# Designing a minibinder against the Pseudomonas carbon storage regulator

The surface this binder covers on the Pseudomonas carbon storage regulator combines exposed strand edges, a patch of hydrophobic side chains and a cluster of arginines. The structures and binding outcomes described here all come from computation, and none has been measured.

Target sequence: MPLSLTRRRGEEIRIRFPSDLTEEELQEIMRTGISVSVLDINNRQAQLSIAAPQSVSIVRAELLEQ

Starting binder, 91 residues: MNIDFSKLSKKERKQYEKVEKEYAKYIKKRINKSLSKGKLEFTLDFGPFYRKNMKGLKSKKEKKEFLQIQVDIAMDLINAAIDYLIDLADS

Backbone model:
Amino acid sequence: MPLSLTRRRGEEIRIRFPSDLTEEELQEIMRTGISVSVLDINNRQAQLSIAAPQSVSIVRAELLEQ
Amino acid sequence: MNIDFSKLSKKERKQYEKVEKEYAKYIKKRINKSLSKGKLEFTLDFGPFYRKNMKGLKSKKEKKEFLQIQVDIAMDLINAAIDYLIDLADS
């Protein structure tokens, strides 16, 4: 199930894997990969679609400041 | 990075860096091809590159570290490509 999100210029999207990733989850990531699409660009924002296994975290970089 | 370089020989470190360069070049080519069509549709595929370059990595920790590095490289390039598309649309 793909994740839909928007971002502005200069905002980074990062991908993180959990510390407790299982071998099964790791193999699923390697088998399916991670897909990124730009669906639309409007008002200086990009609407993205990111398809990844549920074990993968998709994070806005500015929120990782903590 | 989570990779423990203190346990790698100088030869292994050079080989690892070579794999990083090859991956970045591969991803950049694919991104540029998508951008030449005026869009970004892209799948980060790990299987072919993993099987070619990760023979001998047996632990889950080592495999995860390798994936994280490749994802970081890919996302740097993807983030730049998205900015490029935003700039293009704004003009």

At the outset, a short binder strand pairs with the target backbone from I34 to V38, and the binder's second helix rests near target M30. Its third helix runs from target E23, across F17, I15 and I13, to R7, R9 and R44. Each round makes substitutions in the current lead, the best design so far, and is compared with it.

## Along the third helix

In round 1, K64A/L85K is predicted to diminish binding. Binder K64 lies against target F17 and L21 and hydrogen-bonds to the P18 backbone, whereas alanine only grazes L21. Position 85 moves from target V38 to I41 and brings a charge to a nonpolar spot. Either change could be responsible, and the starting design remains the lead.

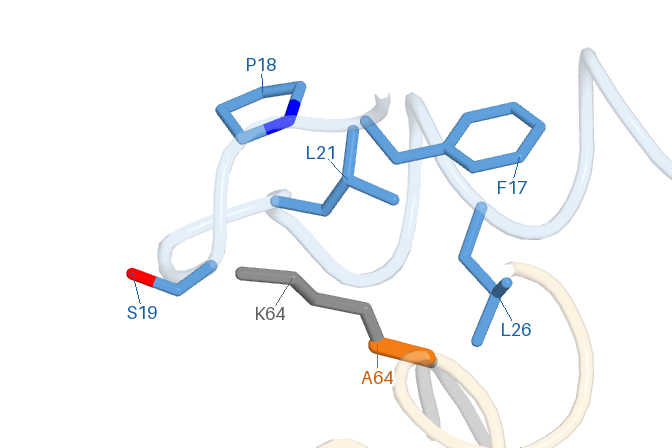
K64A near target F17, P18 and L21, with the old side chain gray, the new one orange and target residues blue. In every panel, a dashed line is a polar contact in that particular model; the text goes by what most predictions agree on, which may be fewer bonds.

Round 2 tries K63D/D87S, and computed binding goes down. Binder K63 forms a salt bridge with target E23, and D87 forms one with target R9. Neither replacement keeps a steady contact, and the binder shifts, altering its strand pairing. Losing complementary charges at both ends of the helix is a plausible cause.

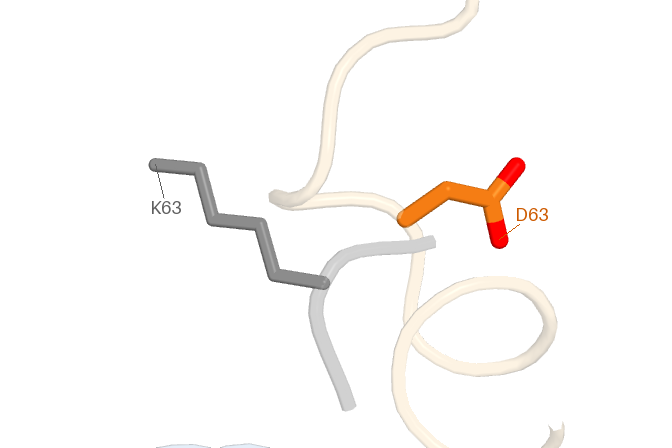
K63D, with the old binder laid onto the new pose and no target residue near enough to draw.

## The paired strand and the hydrophobic patch

F42P/M75R, in round 3, is a far poorer predicted binder. Binder M75 nestles against target I13 and I15, but arginine gives up I15 and puts a positive charge beside target R14. Proline removes a backbone hydrogen-bond donor from the binder strand, and position 42 now pairs with target V38 instead of V36. Charge repulsion and a disturbed strand may both contribute.

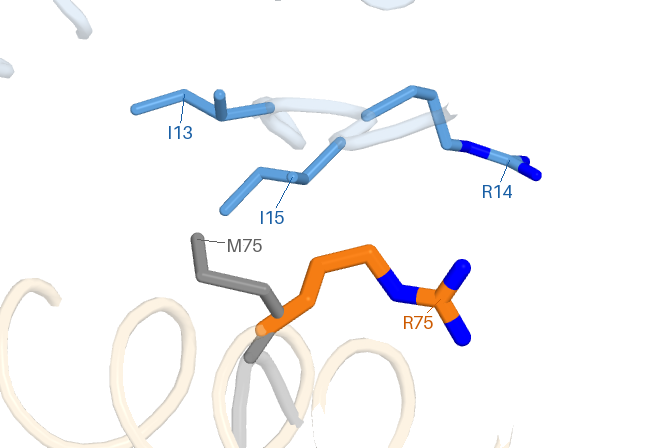
M75R beside target I13, R14 and I15.

With V71A/I78V in round 4, computed binding stays about level. Alanine at binder position 71 keeps target F17 but loses I15, while valine at 78 leaves target V36 and only brushes I15 and I34. The pose shifts, and new contacts, including binder Y23 against target M30, may compensate for the smaller side chains. The lead is unchanged.

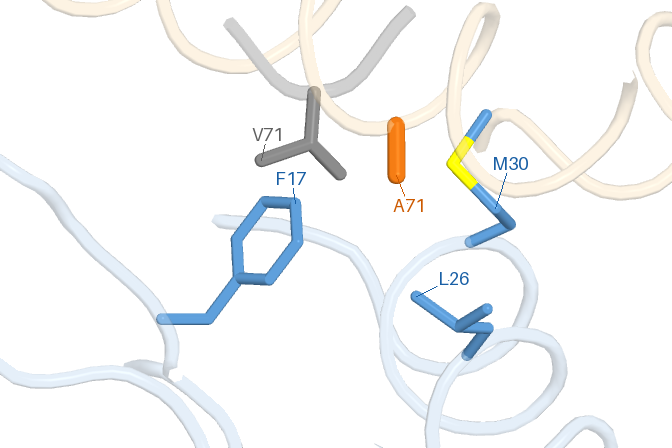
V71A with target F17, L26 and M30, the old binder laid onto the new pose.

Round 5 brings F42E/Q68M, which makes little difference to predicted binding. Binder position 42 keeps its hydrogen bond to target V36, a backbone interaction that glutamate can also supply. Methionine at 68 gives up glutamine's bond to the target I15 backbone but lies against R16 and F17, apparently an even trade. Neither substitution is kept.

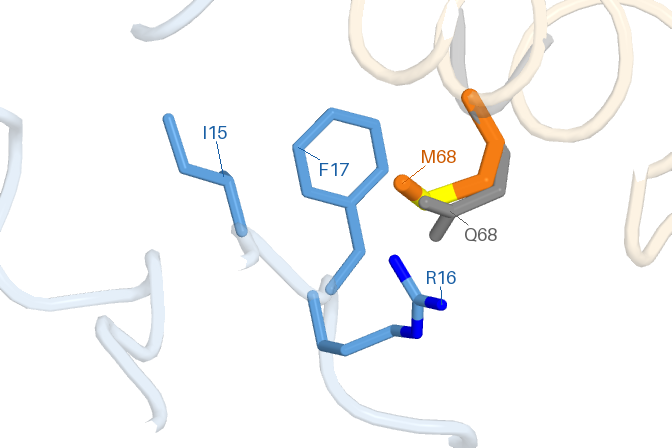
Q68M alongside target I15, R16 and F17.

K63L/M75L is predicted to impair binding in round 6. Leucine at binder position 63 still touches target L26 but cannot form the salt bridge to E23. At 75, leucine meets target R14 and I15 and loses I13. Methionine's longer, unbranched side chain may fit this patch better, although the lost charge pair could also explain the result.

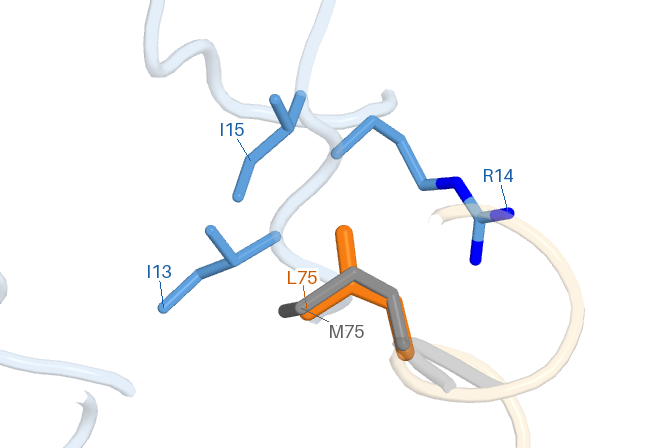
M75L next to target I13, R14 and I15.

In round 7, Y50N/I78K sends computed binding sharply down. Binder Y50 rests on target M30, while the smaller asparagine finds no lasting partner. Lysine at 78 still reaches target V36, but placing a charge against a hydrophobic side chain is probably costly. Farther away, binder D72 loses its salt bridge to target R14, and binder N79 loses a hydrogen bond to R7.

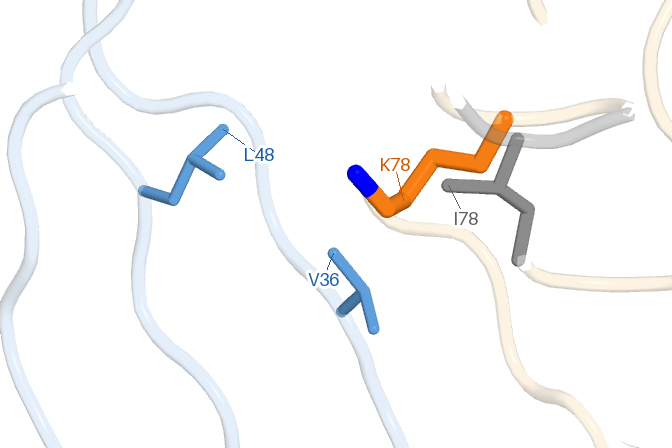
I78K near target V36 and L48.

## The polar margins

Round 8, K60D/D72N, leaves predicted binding essentially unchanged. Binder K60 contacts target L21 and T22, whereas aspartate sits near the like-charged E23, and binder K63 loses its bridge to that residue. Asparagine at 72 gives up the salt bridges to target R14 and R16. The contacts do not explain why so much loss is tolerated. The starting design stays in the lead.

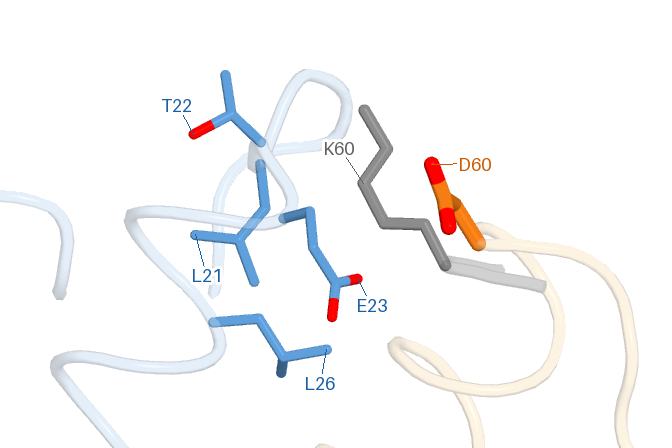
K60D with target L21, T22, E23 and L26.

E41K/D90N is predicted to boost binding in round 9. Binder E41 scarcely meets target V36 and S37, while lysine settles against L39. Binder position 90 exchanges its salt bridge with target R44 for contact with N43, including a hydrogen bond to that residue's backbone. The strand also slides, so binder F42 pairs with target V38 and binder L40 rests on I41.

This arrangement may seat the binder better, but similar slides in rounds 2 and 3 come with poorer predictions, so sliding alone seems insufficient. Both substitutions are carried forward in the new lead.

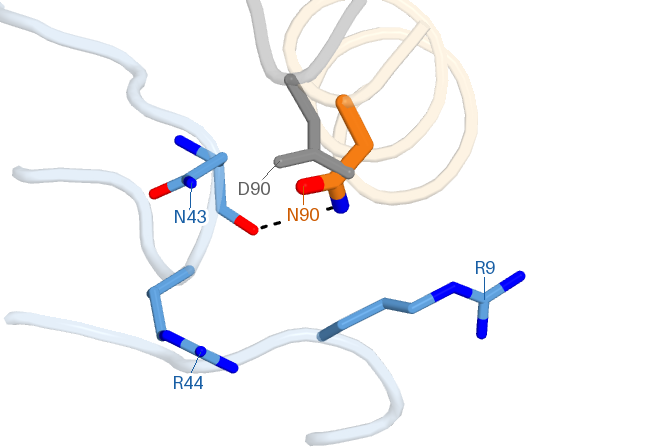
D90N near target R9, N43 and R44.

In round 10, Q68L/A89I is predicted to bind about as well as the current lead and is not adopted. Leucine at binder position 68 retains target F17 without the hydrogen bond to I15, echoing the tolerance of methionine there. Isoleucine at 89 extends alanine's contact with target N42 to I41 and N43. Meanwhile, binder Y50 loses target I29 and M30, which may offset that gain.

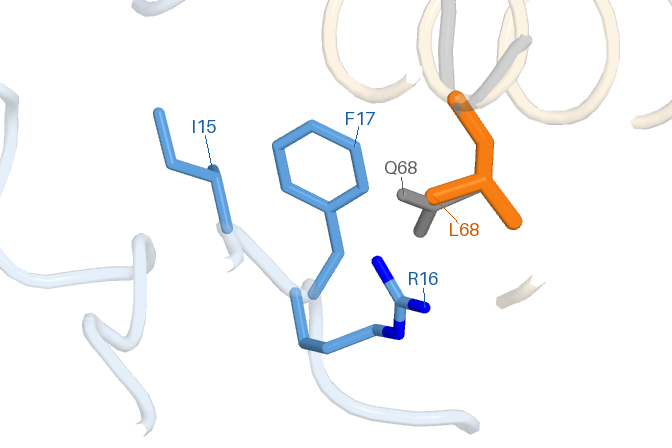
Q68L beside target I15, R16 and F17.

## Where the helices meet the target's strands

Round 11 introduces F46Y/L85I, and the design is predicted to bind much worse. In the current lead, binder F46 makes a backbone hydrogen bond with target I34. Tyrosine loses that bond and rests on M30, while position 85 moves from target I41 to V38. The pose shifts, and binder Y50 loses target I29 and G33. These modest chemical changes seem to unsettle the wider fit.

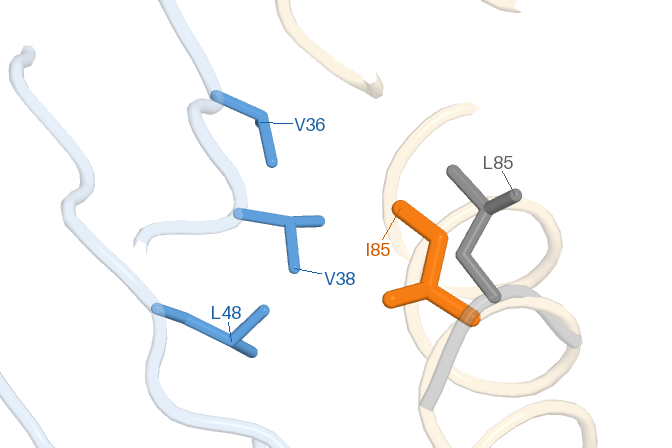
L85I with target V36, V38 and L48, the old binder laid onto the new pose.

Computed binding goes down steeply with F46I/L67K in round 12. Binder position 46 again trades its bond to target I34 for contact with M30. Lysine at 67 abandons leucine's place against target F17, reaching L21, E23 and L26 in a different pose. Its new salt bridge to E23 apparently cannot make up for the lost fit. Both replacements of F46 accompany large predicted losses, though neither is tested alone.

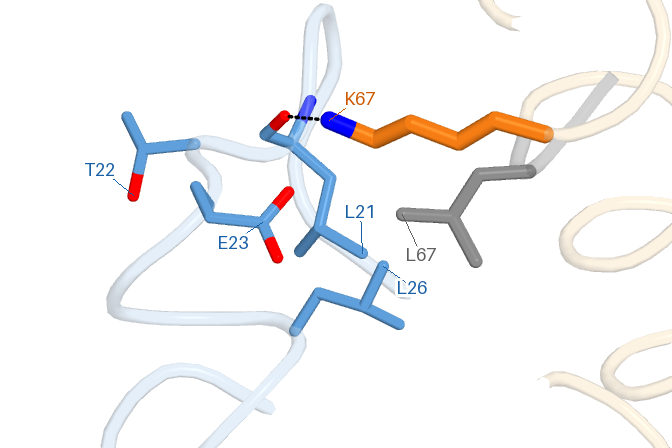
L67K near target L21, T22, E23 and L26, the old binder laid onto the new pose.

For round 13, M75L/N90D gives a poorer predicted binder. Leucine at binder position 75 keeps both target I13 and I15 this time. The restored aspartate at 90 leaves target N43 for R44, the strand returns to its original pairing, and binder K41 loses target L39. This suggests that N90 helps hold the lead's arrangement, though M75L may share responsibility.

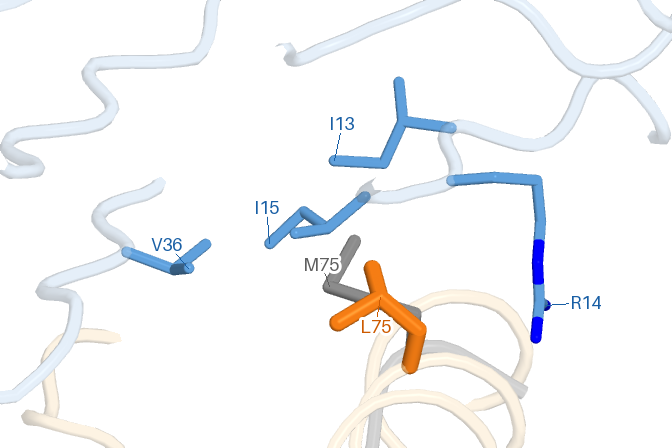
M75L among target I13, R14, I15 and V36.

## The arginine cluster

D83E/D87Q, in round 14, is predicted to bind worse. Binder D83 forms a salt bridge with target R7, touches R9 and hydrogen-bonds to the G10 backbone, while D87 pairs with R9. The binder now takes a different pose, with E83 near the like-charged target E12 and Q87 without a steady partner. Glutamate preserves the charge, so side-chain length may matter here too.

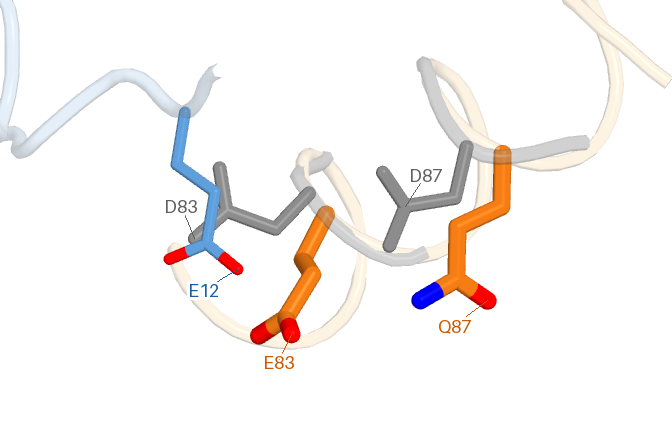
D83E/D87Q with target E12, the old binder laid onto the new pose.

## The second helix and nearby loops

In round 15, K41W/R51M is predicted to diminish binding. Tryptophan at binder position 41 meets target L39, as lysine does. Methionine at 51 keeps contact with target M30 but cannot make arginine's hydrogen bonds to the M30 and R31 backbone. Binder Y50 also loses its bonds to target I29 and I34, so a loosened hold on the end of the target helix is a likely explanation.

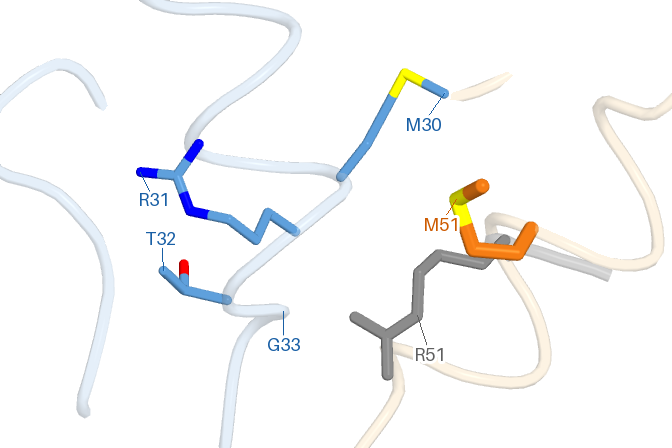
R51M beside target M30, R31, T32 and G33.

Round 16 tests Y50F/L57F, and computed binding goes up. Without tyrosine's hydroxyl, binder position 50 stays against target G33 and I34 but loses its hydrogen bonds and its contact with I29 and M30. Binder position 57 has no steady target contact before or after. Elsewhere, binder L67 gains target M30 and binder Q68 bonds to the F17 backbone. The benefit may be indirect and cannot be assigned to either substitution. Both are kept.

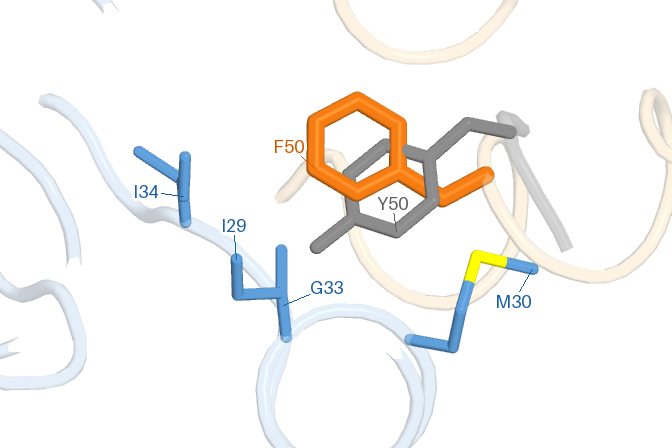
Y50F with target I29, M30, G33 and I34.

## What this target wants from a binder

The best design is the starting sequence with E41K/Y50F/L57F/D90N. It is predicted to bind far better than the start, with a confidently modelled interface.

Final binder: MNIDFSKLSKKERKQYEKVEKEYAKYIKKRINKSLSKGKLKFTLDFGPFFRKNMKGFKSKKEKKEFLQIQVDIAMDLINAAIDYLIDLANS

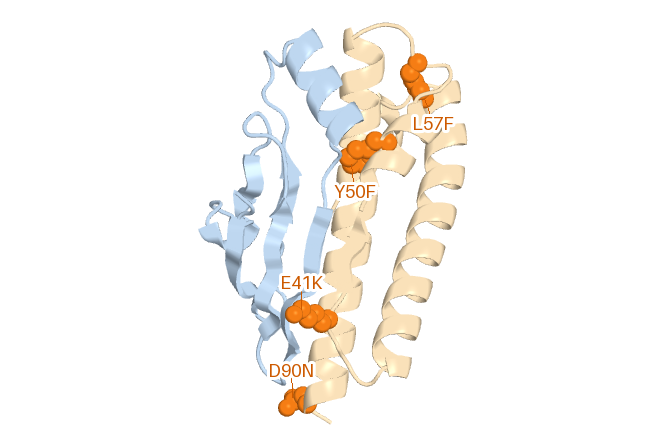
The whole final complex, with the target pale blue, the binder pale orange and side chains that differ from the start as orange spheres.

The predictions favor a continuous backbone pairing, with binder F42, L44 and F46 bonded to target V38, V36 and I34. Beside it, they favor nonpolar side chains at binder positions 67, 71, 75, 78 and 85, covering target F17, I15, I13, V36 and I41. Phenylalanine at 46, methionine at 75 and leucine at 85 look worth keeping, as does an aromatic ring at 50.

Around this core, the favored binder residues are aspartates at 83 and 87 for target R7 and R9, and arginine at 51 for the backbone of target M30 and R31. Lysine at 63 and 64 suits the region around target E23 and L21, while K41 and N90 together suit target L39 and N43. Binder positions 60, 68, 72 and 89 appear more forgiving.

Because the substitutions come in pairs, these preferences are inferences. The predictions argue most strongly against placing positive charges on the hydrophobic patch, putting proline in the paired strand, and disturbing the fit around target I34.